Minibinder variants against Campylobacterales Cas2

Target, the CRISPR-associated endoribonuclease Cas2: MEEKFMRVLVMFDMPTCSKKERKDYARFRKSLIKDGFMMLQYSVYMRICKGVASANNYLDKVSLIVPPKGHIRALILTEKQFDNMRLLLGKRSENEKANAPRQLTLF

Starting design, a 69-residue minibinder: DRRLDEFRKSLLALIEAYVRATPELRAQREREVDAFVRAARARGLSPDERDALEAQEKNFADVVRDARQ

The binder lays helices 1 and 3 across a hydrophobic patch on the target's strands, made of F5, M38, M39, M46 and I48, and reaches the neighbouring I33 and G36. Charged target residues border the site, among them R7, R29, K30, R47, K50 and D83. All structures are computed rather than measured, as is every verdict on whether binding improves, weakens or holds. Each mutant is made from the best design so far and ranked against it, and all mutations are in the binder.

V19N changes a helix 1 valine that rests against target F5 and I48. The mutant is much less likely to bind, by the model, and has no reliable placement on the target. A polar amide is probably costly to bury between two hydrophobic side chains.

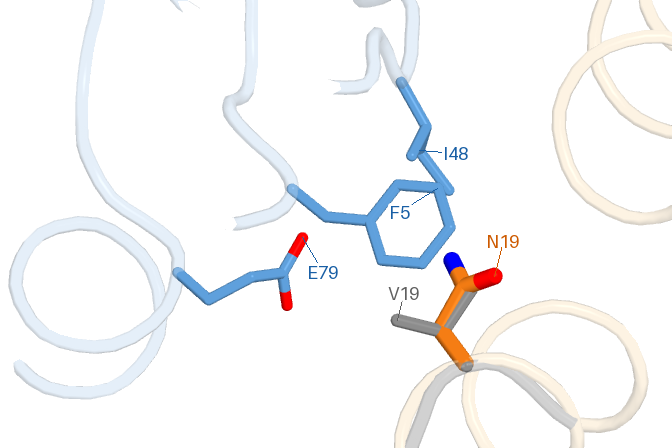
V19N laid onto the earlier design's pose, with the old side chain gray, the new one orange and target F5, I48 and E79 blue. These views use one predicted model apiece and draw its polar contacts as dashes; a bond that most other predictions lack is treated as absent in the text.

R43W replaces a helix 2 arginine that has no lasting contact with the target. It is predicted to be very harmful. No dependable complex emerges, and the interface contacts do not explain why.

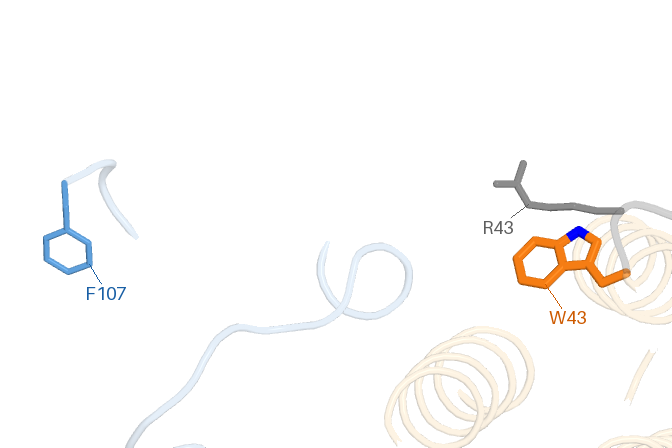
R43W, shown with target F107.

E54D shortens a helix 3 glutamate that lies against target I33. The result is a far poorer predicted binder, with an uncertain position on the target. Since the charge is unchanged, the loss may reflect aspartate's shorter reach or its weaker tendency to form a helix.

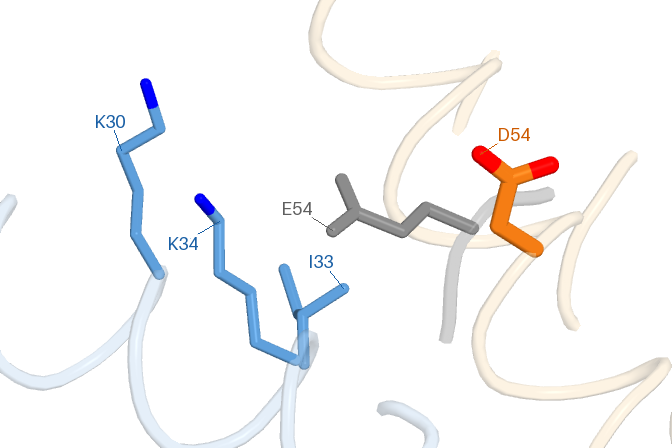
E54D, with target K30, I33 and K34.

F7I alters a helix 1 phenylalanine that does not consistently touch the target. By the model, binding becomes much less likely, and no clear binding mode is found. The ring may support the binder's own fold, though the contacts cannot show this.

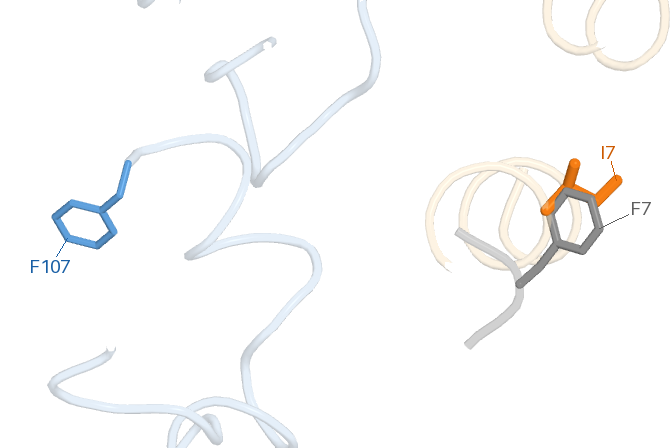
F7I, shown with target F107.

K58V replaces a helix 3 lysine that touches target D35 and G36 and sits near the positive charge of target R47. This mutant is a much better predicted binder and becomes the best design so far. The valine keeps the G36 contact, while binder I15 now meets target I48 and binder D62 hydrogen-bonds to target Y58. Relief of the repulsion with R47 is a likely reason for the gain.

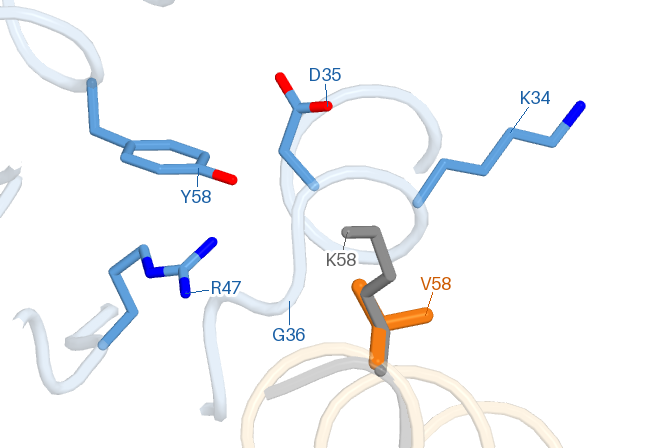
K58V, with target K34, D35, G36, R47 and Y58.

L4F and K9E come together in helix 1. Binder L4 has no regular partner, while K9 lies against target S93 and hydrogen-bonds to the backbone of target K91. The pair is predicted to be helpful, and both are carried forward with K58V. The binder shifts, its F4 settling on target M39 and its E9 coming near the like charge of target E96. Binder R8 and L12 gain contacts with target L40, and R8 moves clear of target R29. Fuller coverage of this strand may be the benefit, but neither mutation can be credited alone.

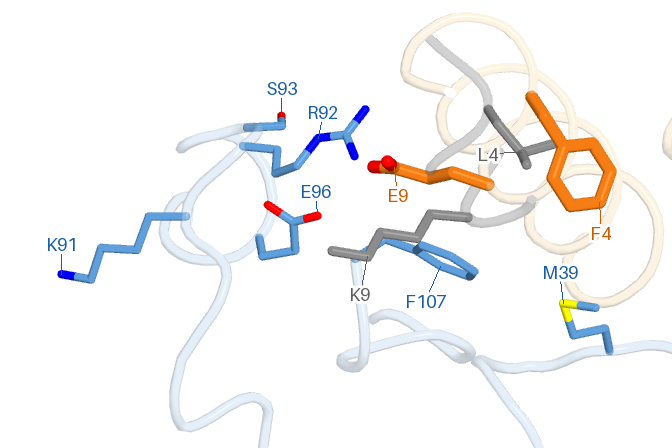
K9E and L4F, with target M39, K91, R92, S93, E96 and F107.

A13S adds a hydroxyl at a helix 1 position with no persistent target contact. Predicted binding is about the same, and alanine stays. The serine hydrogen-bonds to target E96, which may do little more than replace bonds to water.

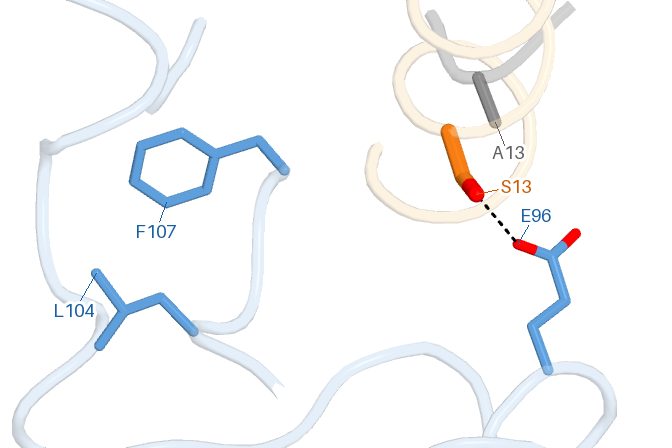
A13S, with target E96, L104 and F107.

V19A trims the helix 1 valine, which in the best design so far only grazes target F5, R7, I48 and E79. The model finds this mutant much less likely to bind. The binder moves, bringing the alanine against F5, and binder L12 loses target L40. Even with light contacts, valine seems to fill a space that a methyl group cannot.

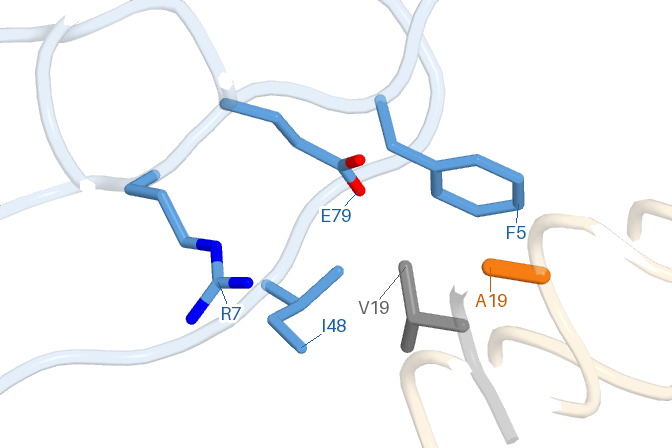
V19A, with target F5, R7, I48 and E79.

Another mutant combines V19A with A67S, at a helix 3 alanine that brushes target F5. It is a far poorer predicted binder than the best design so far. In the shifted complex, A19 again meets F5, and S67 lightly touches target F5 and K50. V19A alone could account for the loss, and the serine does not rescue it.

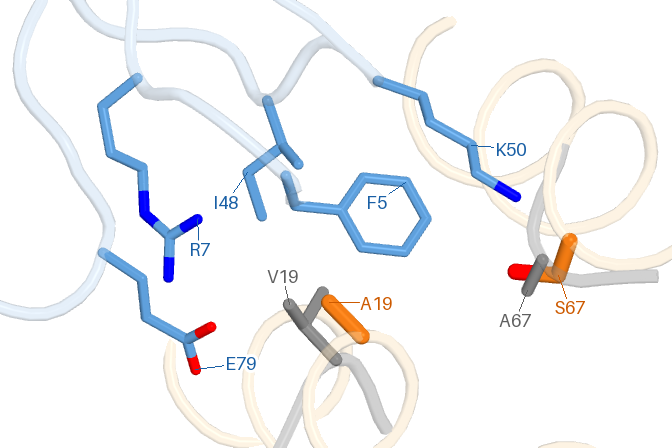
V19A and A67S, with target F5, R7, I48, K50 and E79.

V19Y puts a large aromatic side chain in place of the same valine, beside target F5 and I48. This is predicted to be strongly harmful. The tyrosine contacts both residues, but the binder is displaced, and its R8, L12 and N59 lose target M39, L40 and M38 respectively. Taken with asparagine and alanine, this suggests that position 19 needs a nonpolar side chain of about valine's size.

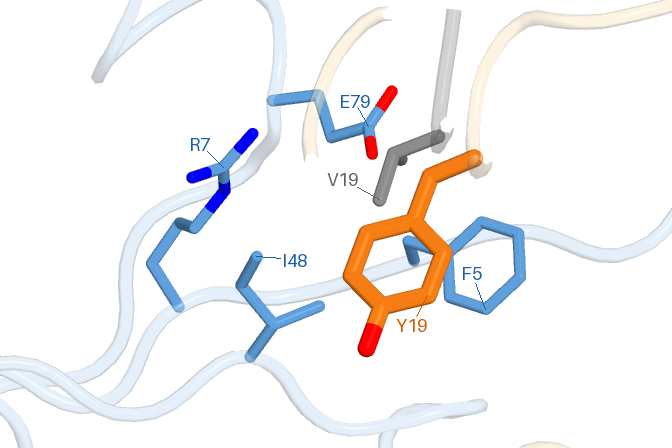
V19Y, with target F5, R7, I48 and E79.

E16Q neutralizes a helix 1 glutamate that forms a salt bridge with target R7. The mutation is predicted to be harmless but brings no gain, and it is not kept. Glutamine rests on target F82 and hydrogen-bonds to target D83, which may make up for the lost bridge.

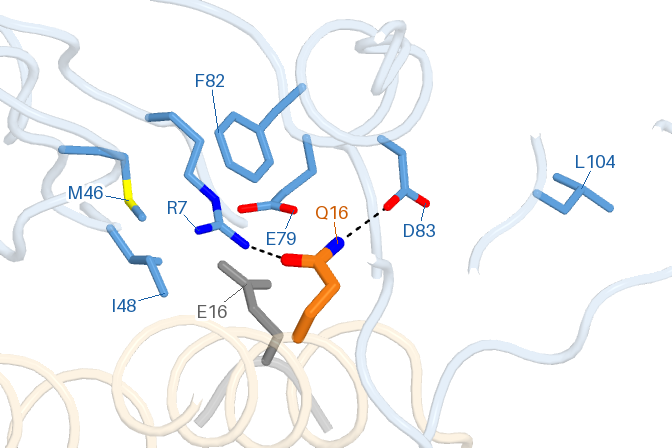
E16Q, with target R7, M46, I48, E79, F82, D83 and L104.

D66K reverses the charge of a helix 3 aspartate that touches target F5 and K50 and hydrogen-bonds to K50 through its own backbone. Binding is far less likely, by the model, which cannot settle on a complex. Repulsion between the new lysine and K50 may contribute.

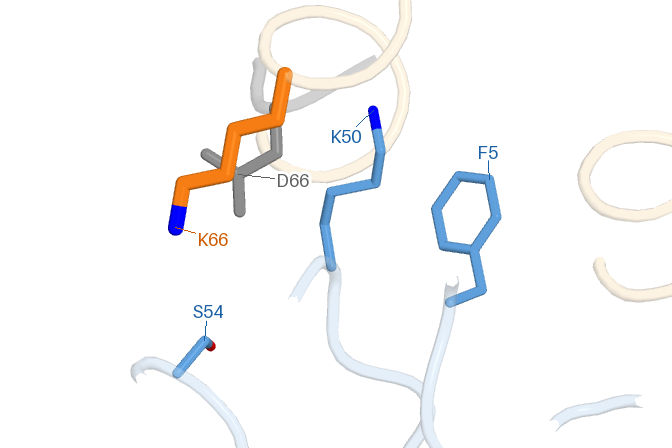
D66K, with target F5, K50 and S54.

A55L and N59V change the middle of helix 3. Binder A55 sits against target I33, G36 and M38, while N59 touches target G36, M38, R47 and I48 and hydrogen-bonds to the I48 backbone. The double mutant is a much poorer predicted binder, with no trustworthy placement. Leucine may crowd a tight spot and valine's side chain cannot make the hydrogen bond, but the two effects are not separated.

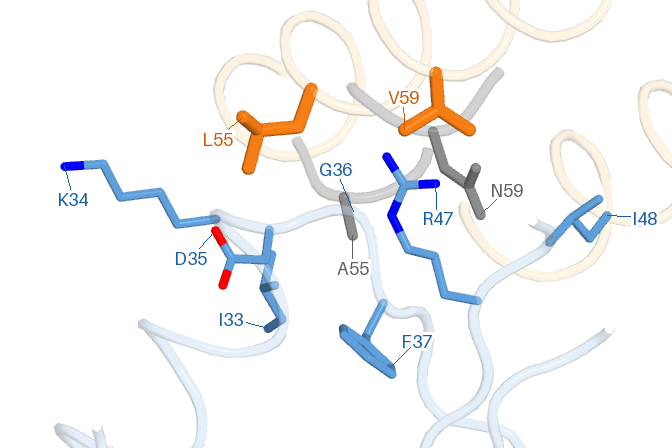
N59V and A55L, with target I33, K34, D35, G36, F37, R47 and I48.

D66F swaps the aspartate next to target F5 and K50 for an aromatic ring. It is predicted to be very harmful, and leaves the binding mode unresolved. Because a neutral replacement fares badly too, repulsion cannot be the whole story at this position. A small, acidic side chain probably suits the space beside K50.

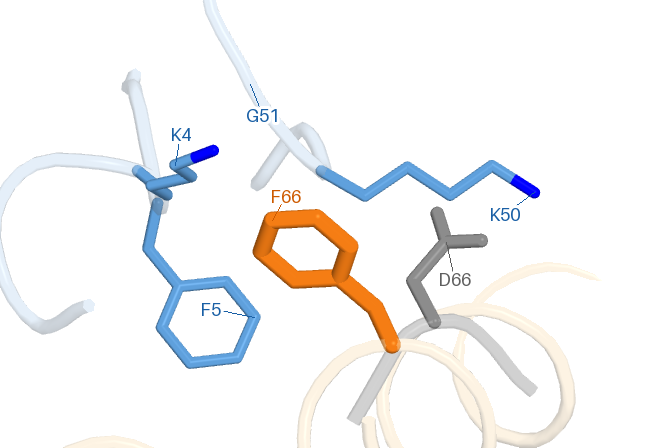
D66F, with target K4, F5, K50 and G51.

Q56F replaces a helix 3 glutamine that only just reaches target M38. By the model the mutant is more likely to bind, and it becomes the best design so far. The phenylalanine lies against M38, and binder I15 and E16 gain contacts with target I48 and F82 respectively, although binder N59 loses M38. Aromatic rings pair well with methionine, so better cover of M38 is a plausible cause.

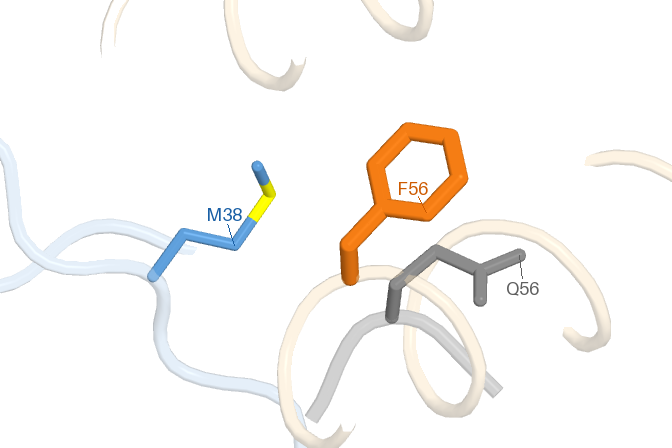
Q56F, shown with target M38.

D51N removes the charge from a helix 3 aspartate that forms salt bridges with target R29 and K30 and touches target I33. Predicted binding hardly changes, and aspartate is retained. Asparagine keeps only the I33 contact, suggesting that these bridges at the edge of the site add little.

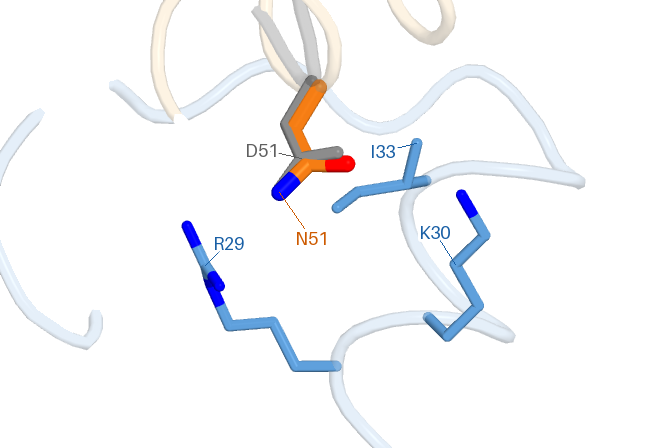
D51N, with target R29, K30 and I33.

D48S changes a helix 3 aspartate that now makes only glancing contact with target R29. The mutant is about as likely to bind, by the model, and is not carried forward. Serine finds no stable partner, consistent with a peripheral position.

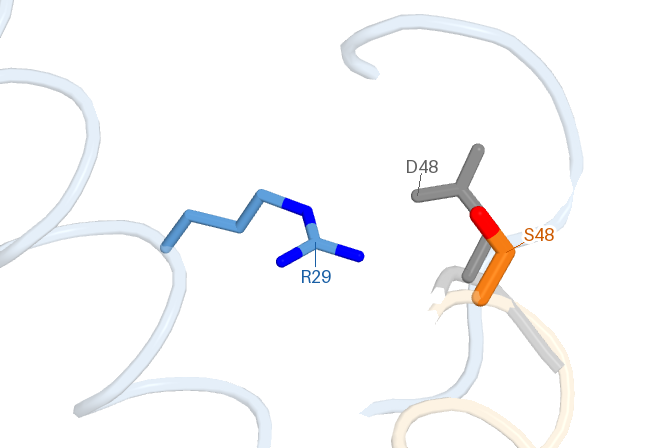
D48S, shown with target R29.

A55Q and N59M lengthen two helix 3 side chains, the alanine against target I33, G36 and M38, and the asparagine that touches target G36 and R47 and bonds to the I48 backbone. Together they are predicted to be highly harmful. Glutamine hydrogen-bonds to the backbone of target M39 and methionine spreads over target M38, M46, R47 and I48, but the bond to I48 is gone and the binder shifts. As with the earlier pair, extra bulk at 55, the missing bond at 59, or both may be responsible.

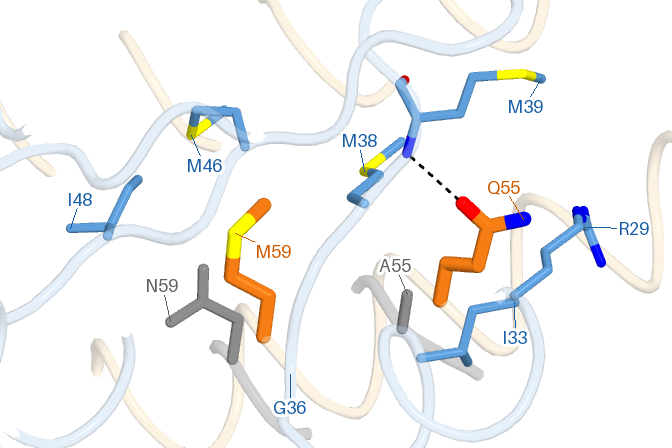
N59M and A55Q, with target R29, I33, G36, M38, M39, M46 and I48.

R8N and R20N replace two helix 1 arginines. Binder R8 lies on target M39 and hydrogen-bonds to the L40 backbone. Binder R20 touches target E79 and L104 and pairs with D83, but is also close to the positive target R7. The combination is predicted to be neutral and is not adopted. N8 bonds to the M39 backbone, while N20 only skims R7 and E79. The substitute bond and reduced repulsion may offset the lost contacts.

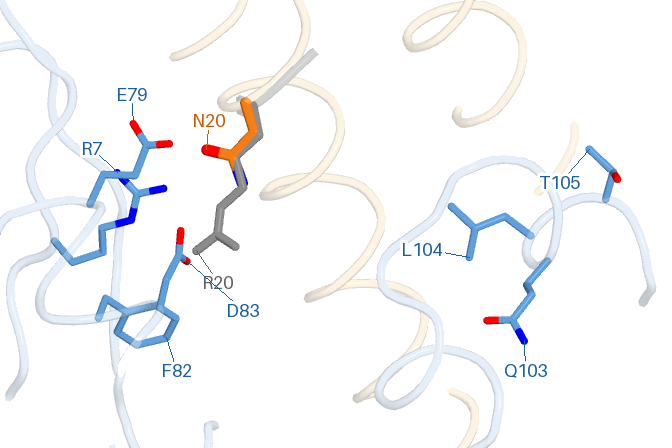
R20N, with target R7, E79, F82, D83, Q103, L104 and T105.

The top-ranked design carries L4F, K9E, Q56F and K58V. It is a far better predicted binder than the start, and its interface is modelled with confidence.

Final design: DRRFDEFRESLLALIEAYVRATPELRAQREREVDAFVRAARARGLSPDERDALEAFEVNFADVVRDARQ

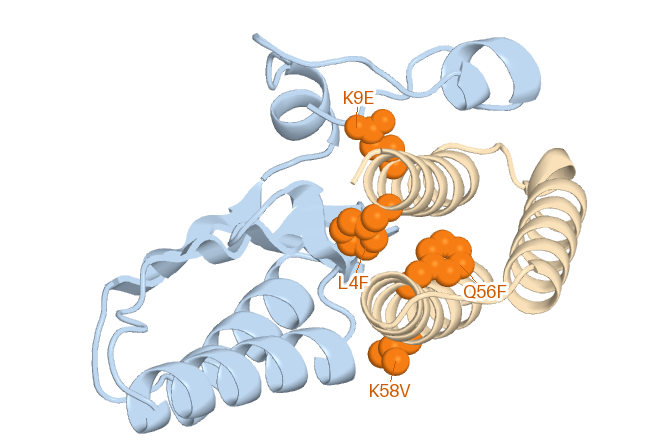
The final complex, with the target pale blue, the binder pale orange and side chains that differ from the start as orange spheres.

The predictions favor a binder that covers the target's hydrophobic strands with closely fitting nonpolar side chains. Binder F4 lies on target M39, binder L12, I15 and F56 gather around target M38, and binder V19 and V63 meet target F5 and I48. Position 19 does best with valine, position 56 with an aromatic ring, and position 58 with an uncharged side chain near target R47. A small A55 together with a hydrogen-bonding N59 is preferred, as are glutamate at 54 and aspartate at 66. Binder positions 13, 16, 48 and 51, and 8 and 20 as a pair, tolerate the neutral polar replacements tried, even where salt bridges are lost.

The predictions argue against lysine at binder position 58, lysine or phenylalanine at 66, a polar, smaller or much larger residue at 19, and enlarging 55 while making 59 nonpolar. They also favor keeping binder F7 and R43, although neither has a steady contact with the target.